Researcher: The target is a TniQ family protein from Streptomycetaceae: MGTYRQTVVDMDASPEEAAAGSERGRGWLEAEGFIRPVPWRGDLVYLAGPQWREAVDLVSWDWRARLKGLEEEPCDELRVVVGRTVFCAGQGDAPAALCPHCRSAAPDWPGEALDAWYATGAADLDCPACAHRAPLPEWNWTDDYFALAHLGFEFDDWPPLHPRFTEAFGRALGHRIRVVAGKI

The starting design is a 70-residue minibinder: MSKHQLLDFLLFQRFFHQIAIQQLQAAIERYAKPMGEDEAEAMYKEAIYQHKQLIEALDYAIKELKKLKQ

Predicted complex (target, then binder):
């Protein structure tokens, strides 16, 4: 029994901008009716709002496996992650890092670069195929398995997010986004 | 599965468990500590301990795998 997590990752928010970006993103989601504030133990949590169906792709759902939950409102709070993070699709095979210049897969797991970036915010990786050197967050990953960034919006157990919604959300943030999705 | 593929898988799993620990630490700060719920905090700390045990086992496996000549 796992959680299906879809994270809309702001790929361009700096460490310094991430808190303001979180307020802008949360504010837009609330204003459009996708989430609503609920008091919970002396703080606010943000649950699915009255327009939540407009954020999801109900047509592409596998009706045999997921139809029972099709009309049910998501009940998990929206979580906003602020701070240097490796956003991860969850359970699966090890992804390959893909060079941003030549798109070749790095042959070795770039664990030292991942650790360095997570610890300090600074790591470069040299492409062994084309010798291009780039900051690790600029690298891509097979199946968008990772995103290295400072701001993400986690939608747990929502139906698949609609591309129309994620594109509008990216415009509201003013930044490129990636959707990192998988079973946690 | 080659030695290289197995090593990459083990290193990836180790990294995944490190991420899980940091998420659980954040959950303590988000959910347990603000409410003063010692039982919830203990549950998260037990999960962290379990991930640390898995990392220790993965570290052992990685060390032994590196000794193999392939």
């Amino acid at each position: 029994m796992g959680t299906y997590r879809q994270t809309v990752v702001d790929m361009d928010a700096s460490p310094e901008e991430a808190a303001a970006g979180s307020e802008r993103g949360r504010g837009w989601l609330e204003a459009e009716g996708f989430i609503r504030p609920v008091p919970w133990r002396g703080d606010l949590v943000y649950l699915a709002g009255p327009q939540w169906r407009e954020a999801v792709d109900l047509v592409s759902w596998d009706w045999r496996a997921r139809l029972k939950g099709l009309e049910e409102e998501p009940c998990d709070e929206l979580r906003v992650v602020v701070g240097r993070t490796v956003f991860c699709a969850g359970q699966g095979d090890a992804p390959a890092a893909l060079c941003p210049h030549c798109r070749s897969a790095a042959p070795d797991w770039p664990g030292e670069a991942l650790d360095a970036w997570y610890a300090t915010g600074a790591a470069d990786l040299d492409c062994p195929a084309c010798a291009h050197r780039a900051p690790l967050p600029e690298w891509n990953w097979t199946d968008d398995y990772f995103a290295l960034a400072h701001l993400g919006f986690e939608f747990d157990d929502w139906p698949p997010l609609h591309p129309r919604f994620t594109e509008a959300f990216g415009r509201a943030l003013g930044h490129r986004i990636r959707v990192v999705a998988g079973k946690i | 599965m080659s030695k290289h593929q197995l090593l990459d898988f083990l290193l990836f799993q180790r990294f995944f468990h490190q991420i899980a620990i940091q998420q659980l630490q954040a959950a303590i700060e988000r959910y347990a500590k603000p409410m003063g719920e010692d039982e919830a905090e203990a549950m998260y700390k037990e999960a962290i301990y379990q991930h640390k045990q898995l990392i220790e086992a993965l570290d052992y496996a990685i060390k032994e795998l590196k000794k193999l000549k392939q």

Where do they meet?

Modeller: The binder's first helix lies across target strands, loops and a helix, covering Val86, Cys88, Trp109, Leu114 and Phe146 and reaching the acidic Glu77 and Asp108. Every structure here, and every gain, loss or tie, is a computational estimate rather than a measurement.

Researcher: In that first helix, His4 hydrogen-bonds to target Pro107 and Asp108, while Phe12 rests against target residues 93–95, Trp109, Tyr145 and Phe146. True or false: His4Asn with Phe12Met costs binding.

Modeller: False; predicted binding is retained, and the parent sequence stays. Asn4 makes no lasting contact, and Met12 keeps target Ala94 and Trp109. The binder shifts, bringing its Phe16 against target Tyr145 and Phe146, which may compensate.

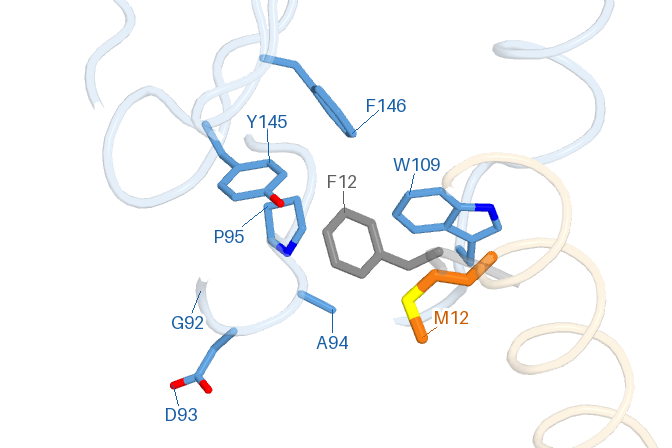
Phe12Met near target Ala94 and Trp109, with the old side chain gray, the new orange and target residues blue. In every panel, a dashed line is a polar contact in that particular model; a bond that most other predictions lack is treated as absent in the text.

Researcher: Binder Leu11 and Phe15 touch target Trp109, and Phe15 also meets Val86, Leu114 and Phe146. Does Leu11Phe with Phe15Tyr at least match the parent sequence?

Modeller: No, it is predicted to fall far short. No reliable placement emerges, so crowding or a buried hydroxyl is only a guess.

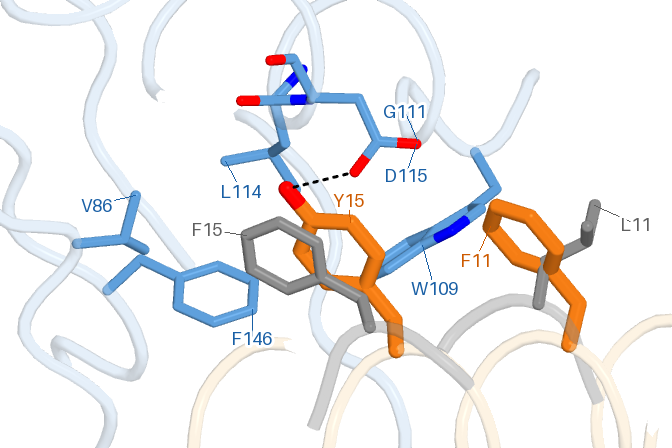
Leu11Phe and Phe15Tyr near target Val86, Trp109 and Leu114.

Researcher: Binder Phe16 touches target Cys88 and Gly90. Judge Phe16Glu with His4Asn: does binding drop?

Modeller: Yes, predicted binding drops, with no dependable pose. A carboxylate probably suits this nonpolar patch poorly, though its effect is not isolated.

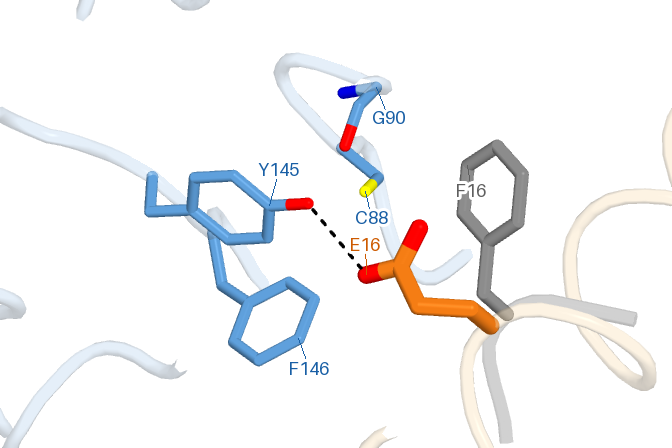
Phe16Glu near target Cys88 and Gly90.

Researcher: Binder Tyr31 touches target Trp40 and hydrogen-bonds to Glu77. True or false: His4Thr with Tyr31Lys costs binding.

Modeller: True, a loss is predicted. The binder's position is uncertain, perhaps because contacts at both ends of the helix change together.

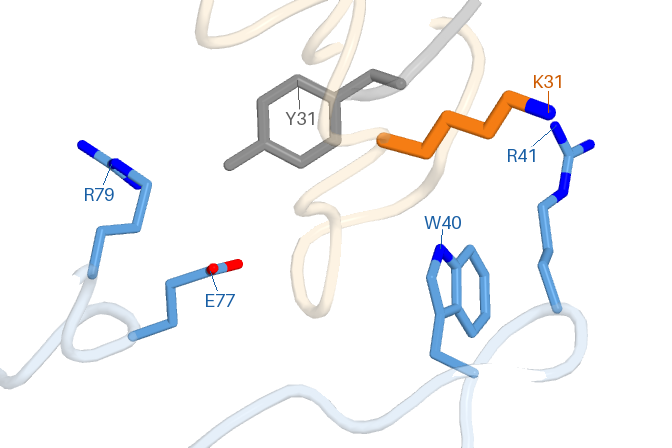
Tyr31Lys near target Trp40 and Glu77.

Researcher: Binder Phe12 and Phe15 share target Trp109 and Phe146. Is Phe12His with Phe15Leu as good as the parent sequence?

Modeller: No, it is expected to fall short. Reduced hydrophobic packing is plausible, but there is no trustworthy complex to inspect.

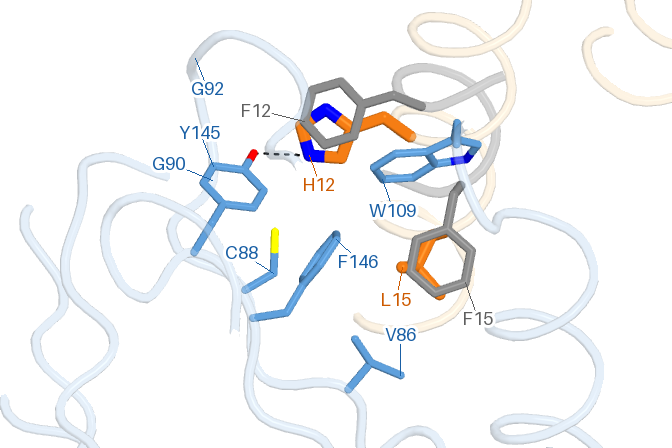
Phe12His and Phe15Leu near target Trp109 and Phe146.

Researcher: Phe12Leu with Phe16Val replaces the rings touching target Trp109 and Cys88, respectively. Does binding drop?

Modeller: Yes, modelled binding drops, and the docking is unresolved. The smaller side chains may leave this surface underfilled.

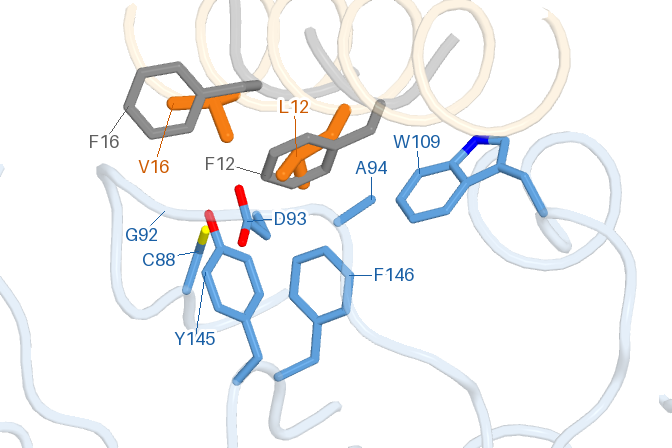
Phe12Leu and Phe16Val near target Cys88 and Trp109.

Researcher: Binder Gln18 only grazes target Asp115. True or false: Gln18Lys costs binding.

Modeller: False; a large gain is predicted, and this becomes the parent sequence. Lys18 forms a salt bridge with target Asp115 and leans on Tyr118. Binder Arg14 also pairs with that aspartate, while binder Phe15 and Ile19 gain packing. Matching the charge probably seats the middle of the helix better.

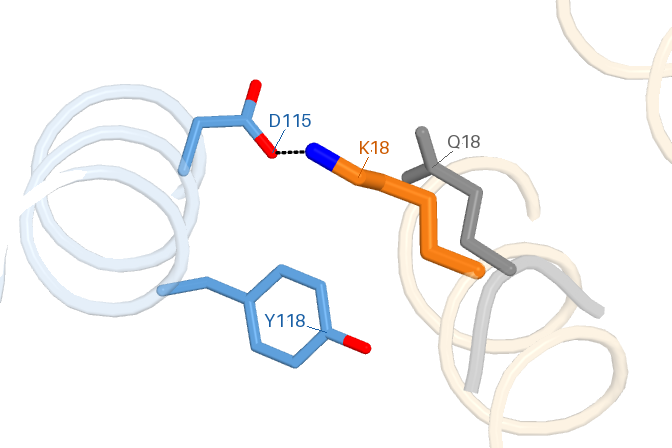
Gln18Lys near target Asp115 and Tyr118.

Researcher: Binder Phe12 now touches target residues 93–95, Trp109 and Tyr145. Does Phe12Leu alone clear the new bar?

Modeller: No, its predicted binding is far weaker. Leu12 keeps only target Ala94 and Trp109, suggesting that the ring's reach matters. Methionine keeps the same partners without a penalty, though in a different background and a shifted pose, so lost contacts are not the whole explanation.

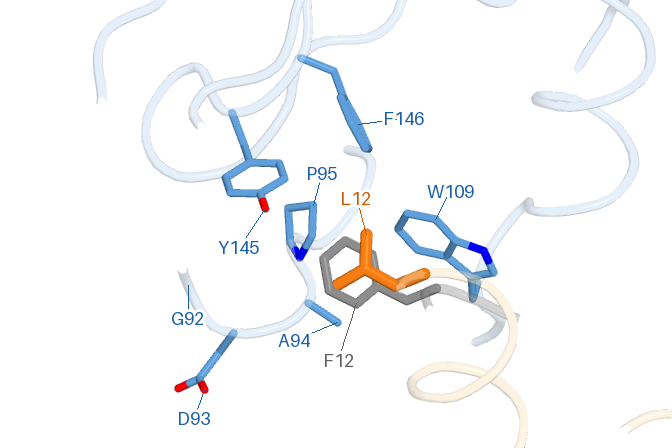
Phe12Leu near target Ala94, Trp109 and Tyr145.

Researcher: Binder His4 hydrogen-bonds to target Asp108, and binder Asp8 to the backbone of target Trp109. Judge His4Lys with Asp8Lys: does binding drop?

Modeller: Yes, it drops in the prediction. Lys4 pairs with target Asp108, but Lys8 merely touches target Ala94, and binder Arg14 loses its salt bridge. The lost polar contacts may outweigh the new one.

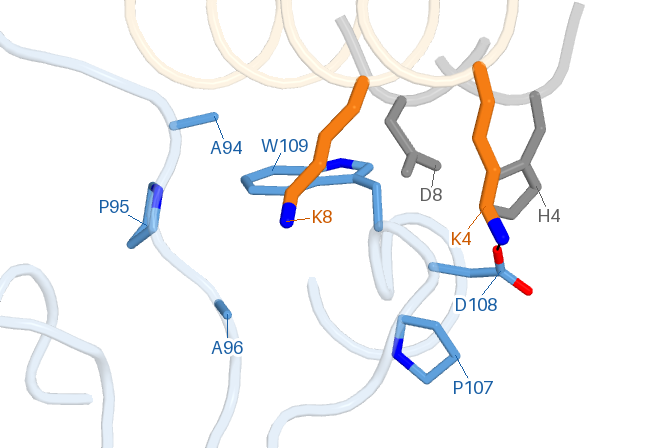
His4Lys and Asp8Lys near target Ala94, Asp108 and Trp109.

Researcher: Binder Arg30 pairs with target Glu77, while Glu56, in the binder's second helix, has no stable target partner. True or false: Arg30Asn with Glu56Lys costs binding.

Modeller: True, and the computed loss is large. Neither new residue engages the target, and binder Asp8 and Arg14 lose polar contacts. Removing the arginine may loosen the whole helix, though Glu56Lys could contribute.

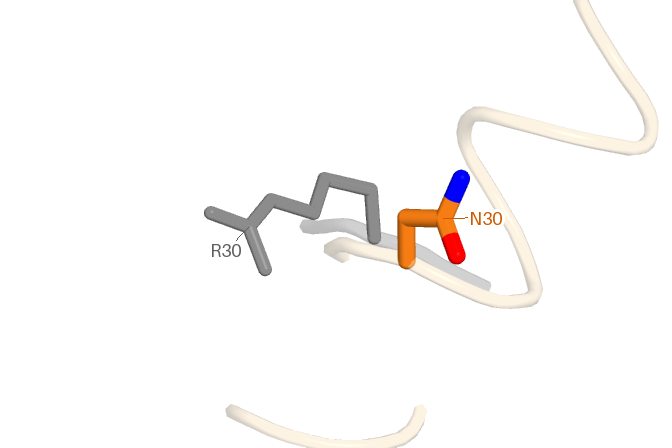
Arg30Asn, with the old binder laid onto the new pose.

Researcher: Binder Gln23 brushes target Arg5 and Ile184. Does Gln23Arg measure up to the parent sequence?

Modeller: No, it is predicted to fall short. Arg23 gains a salt bridge with target Glu154 but sits near target Arg5, where repulsion may outweigh the benefit.

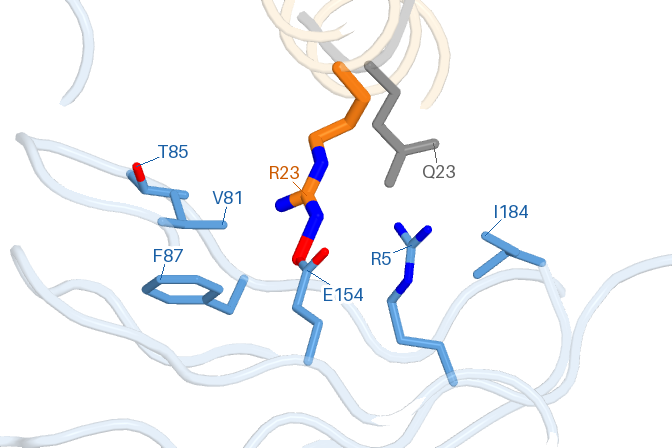
Gln23Arg near target Arg5 and Glu154.

Researcher: Binder Phe15 touches target Val86, Leu114, Tyr118 and Phe146; binder Ile19 touches target Cys88 and Phe146. Does binding drop with Phe15Val and Ile19Tyr?

Modeller: Yes, computed binding drops. Val15 picks up target Trp109 but loses Val86 and Tyr118, while Tyr19 gives up target Phe146 and hydrogen-bonds to Arg5. The new contacts apparently cannot replace the lost packing.

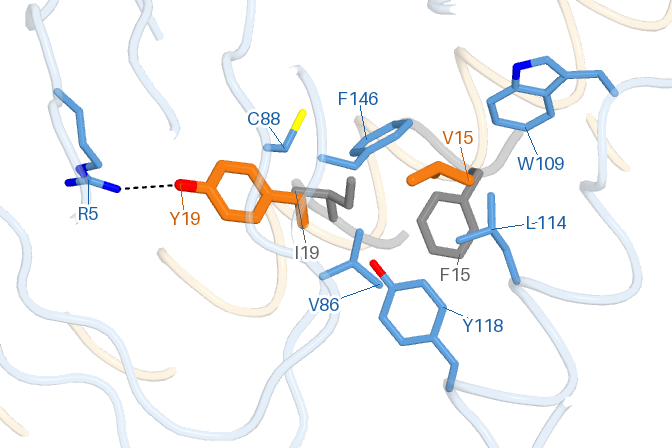
Phe15Val and Ile19Tyr near target Arg5, Val86 and Phe146.

Researcher: Binder His4 still contacts target Pro107 and Asp108, and binder Phe16 meets target Cys88 and Gly90. True or false: His4Lys with Phe16Met costs binding.

Modeller: False; predicted binding improves, and both substitutions carry forward. Lys4 keeps the hydrogen bond to the backbone of target Pro107 and adds a salt bridge with Asp108. Met16 reaches target Cys88, Tyr145 and Phe146. Charge pairing, a flexible hydrophobic fit or both could be responsible.

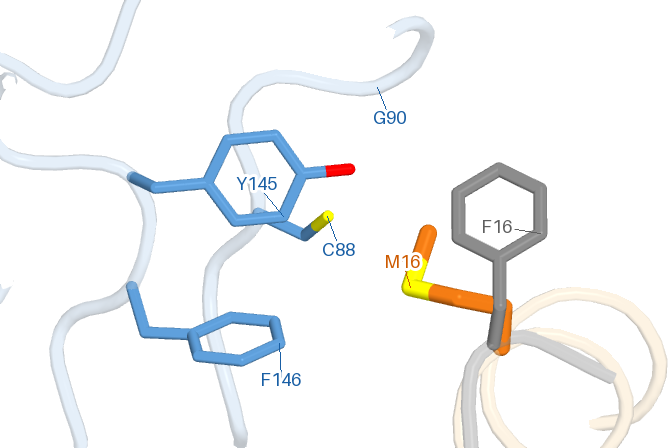
Phe16Met near target Cys88, Tyr145 and Phe146.

Researcher: Binder Leu11 rests on target Trp109. Does Leu11Gln clear the bar?

Modeller: Yes, it roughly matches in predicted binding, though the parent sequence stays. Gln11 rests on the same tryptophan, suggesting that this position tolerates polarity.

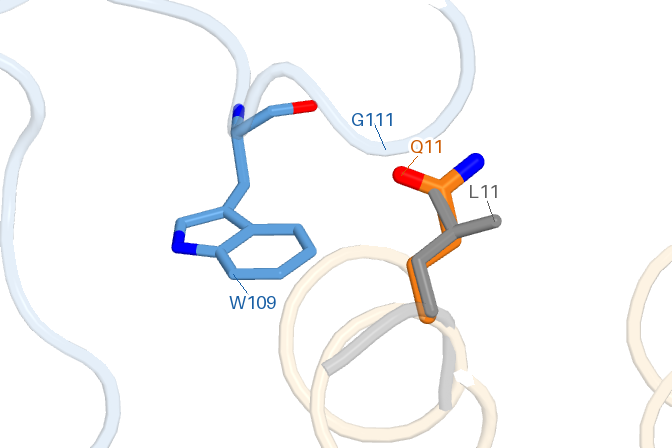
Leu11Gln near target Trp109 and Gly111.

Researcher: Judge Arg30Lys, at the salt bridge to target Glu77: does binding drop?

Modeller: Yes, modelled binding drops. Lys30 holds no lasting contact, and binder Tyr31 stops packing against target Glu77. Arginine's reach and forked tip seem to matter beyond its charge.

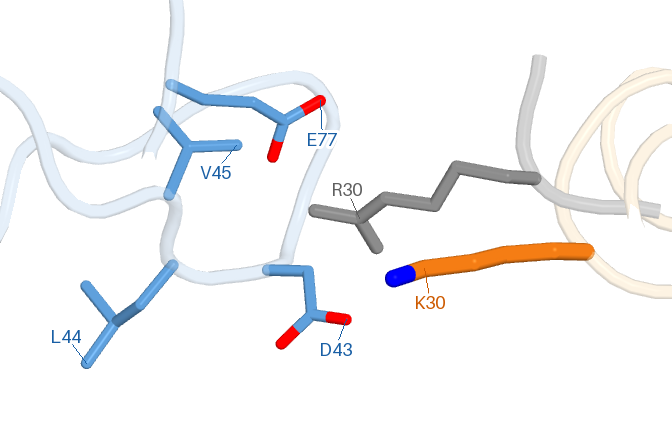
Arg30Lys near target Asp43 and Glu77.

Researcher: Binder Asp8 and Leu11 both touch target Trp109, with Asp8 hydrogen-bonding to its backbone. True or false: Asp8Trp with Leu11Asp costs binding.

Modeller: False; a gain is predicted, and both join the parent sequence. Trp8 spreads over target Ala96, Pro107, Asp108 and Trp109, while Asp11 hydrogen-bonds to target Trp109. Together they probably add packing while preserving a polar link to this loop.

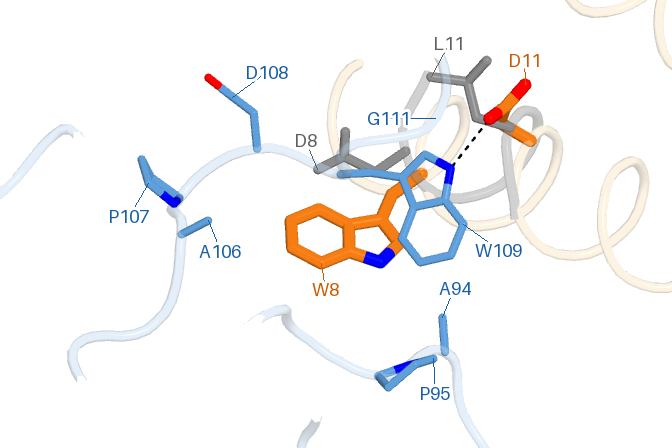
Asp8Trp and Leu11Asp near target Pro107, Asp108 and Trp109.

Researcher: Binder Phe12 still covers target residues 93–95, and binder Arg14 pairs with target Asp115. Is Phe12His with Arg14Trp at least as good?

Modeller: No, it is predicted to fall far short. His12 hydrogen-bonds to target Tyr145 but loses Asp93 and Pro95, and Trp14 touches target Asp115 without a salt bridge. Either loss could matter.

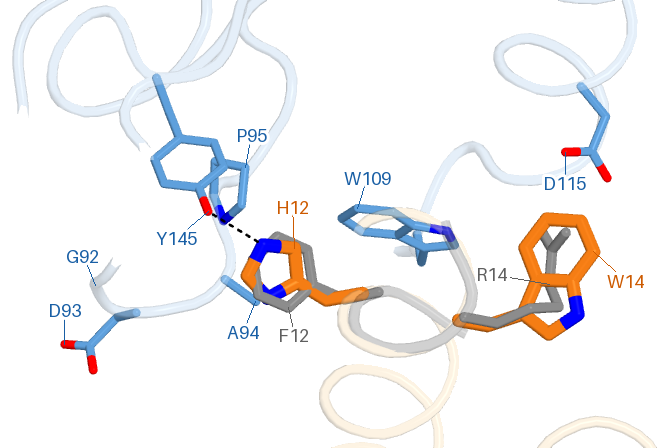
Phe12His and Arg14Trp near target Asp115 and Tyr145.

Researcher: Binder Arg30 now engages target Asp43, Glu77 and the Leu44 backbone; binder Tyr31 meets target Trp40 and Glu77. Does binding drop with Arg30Leu and Tyr31Ile?

Modeller: Yes, a drop is predicted. Neither replacement stays in contact, probably because aliphatic side chains offer these acids no polar partner.

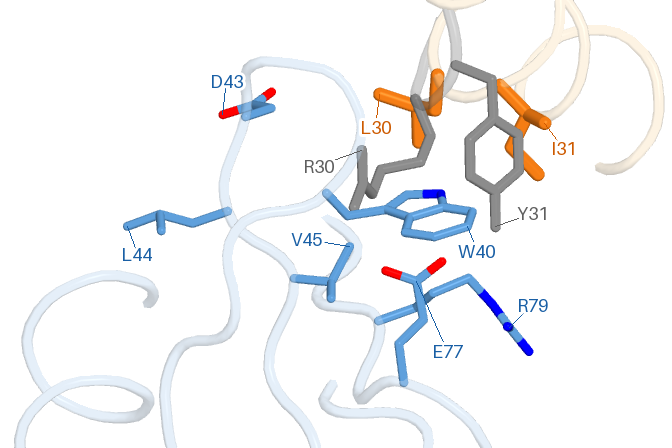
Arg30Leu and Tyr31Ile near target Trp40, Asp43 and Glu77.

Researcher: Which design is best overall?

Modeller: The one carrying His4Lys, Asp8Trp, Leu11Asp, Phe16Met and Gln18Lys, which has a confidently modelled interface and far better predicted binding than the start: MSKKQLLWFLDFQRFMHKIAIQQLQAAIERYAKPMGEDEAEAMYKEAIYQHKQLIEALDYAIKELKKLKQ

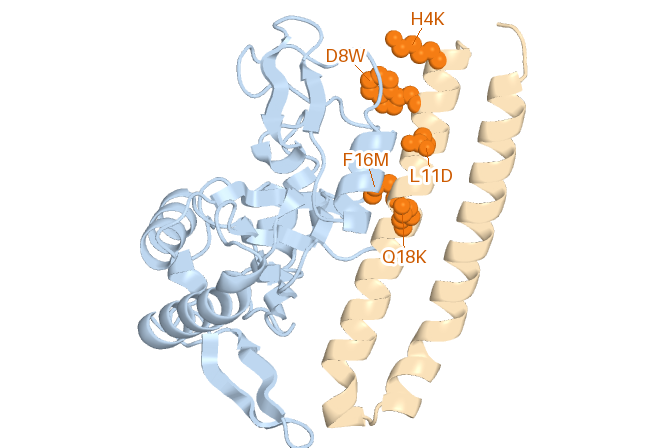
The whole final complex, with the target pale blue, the binder pale orange and side chains that differ from the start as orange spheres.

Researcher: What does this target want from a binder?

Modeller: The predictions favor a helix with a hydrophobic center: phenylalanines at 12 and 15, with Met16 and Ile19 beside them. Around it, they favor positive side chains facing target acids, with Lys4 at Asp108, Arg14 and Lys18 at Asp115, and specifically arginine at 30 for Asp43 and Glu77. Binder Trp8 and Asp11 together suit the target's Trp109 loop, and binder Tyr31 suits target Trp40 and Glu77. The predictions argue against leucine at 12, shrinking several central side chains at once, an acid at 16, arginine at 23 beside target Arg5, and giving up the salt bridges at 14 or 30, though several of these warnings rest on paired substitutions.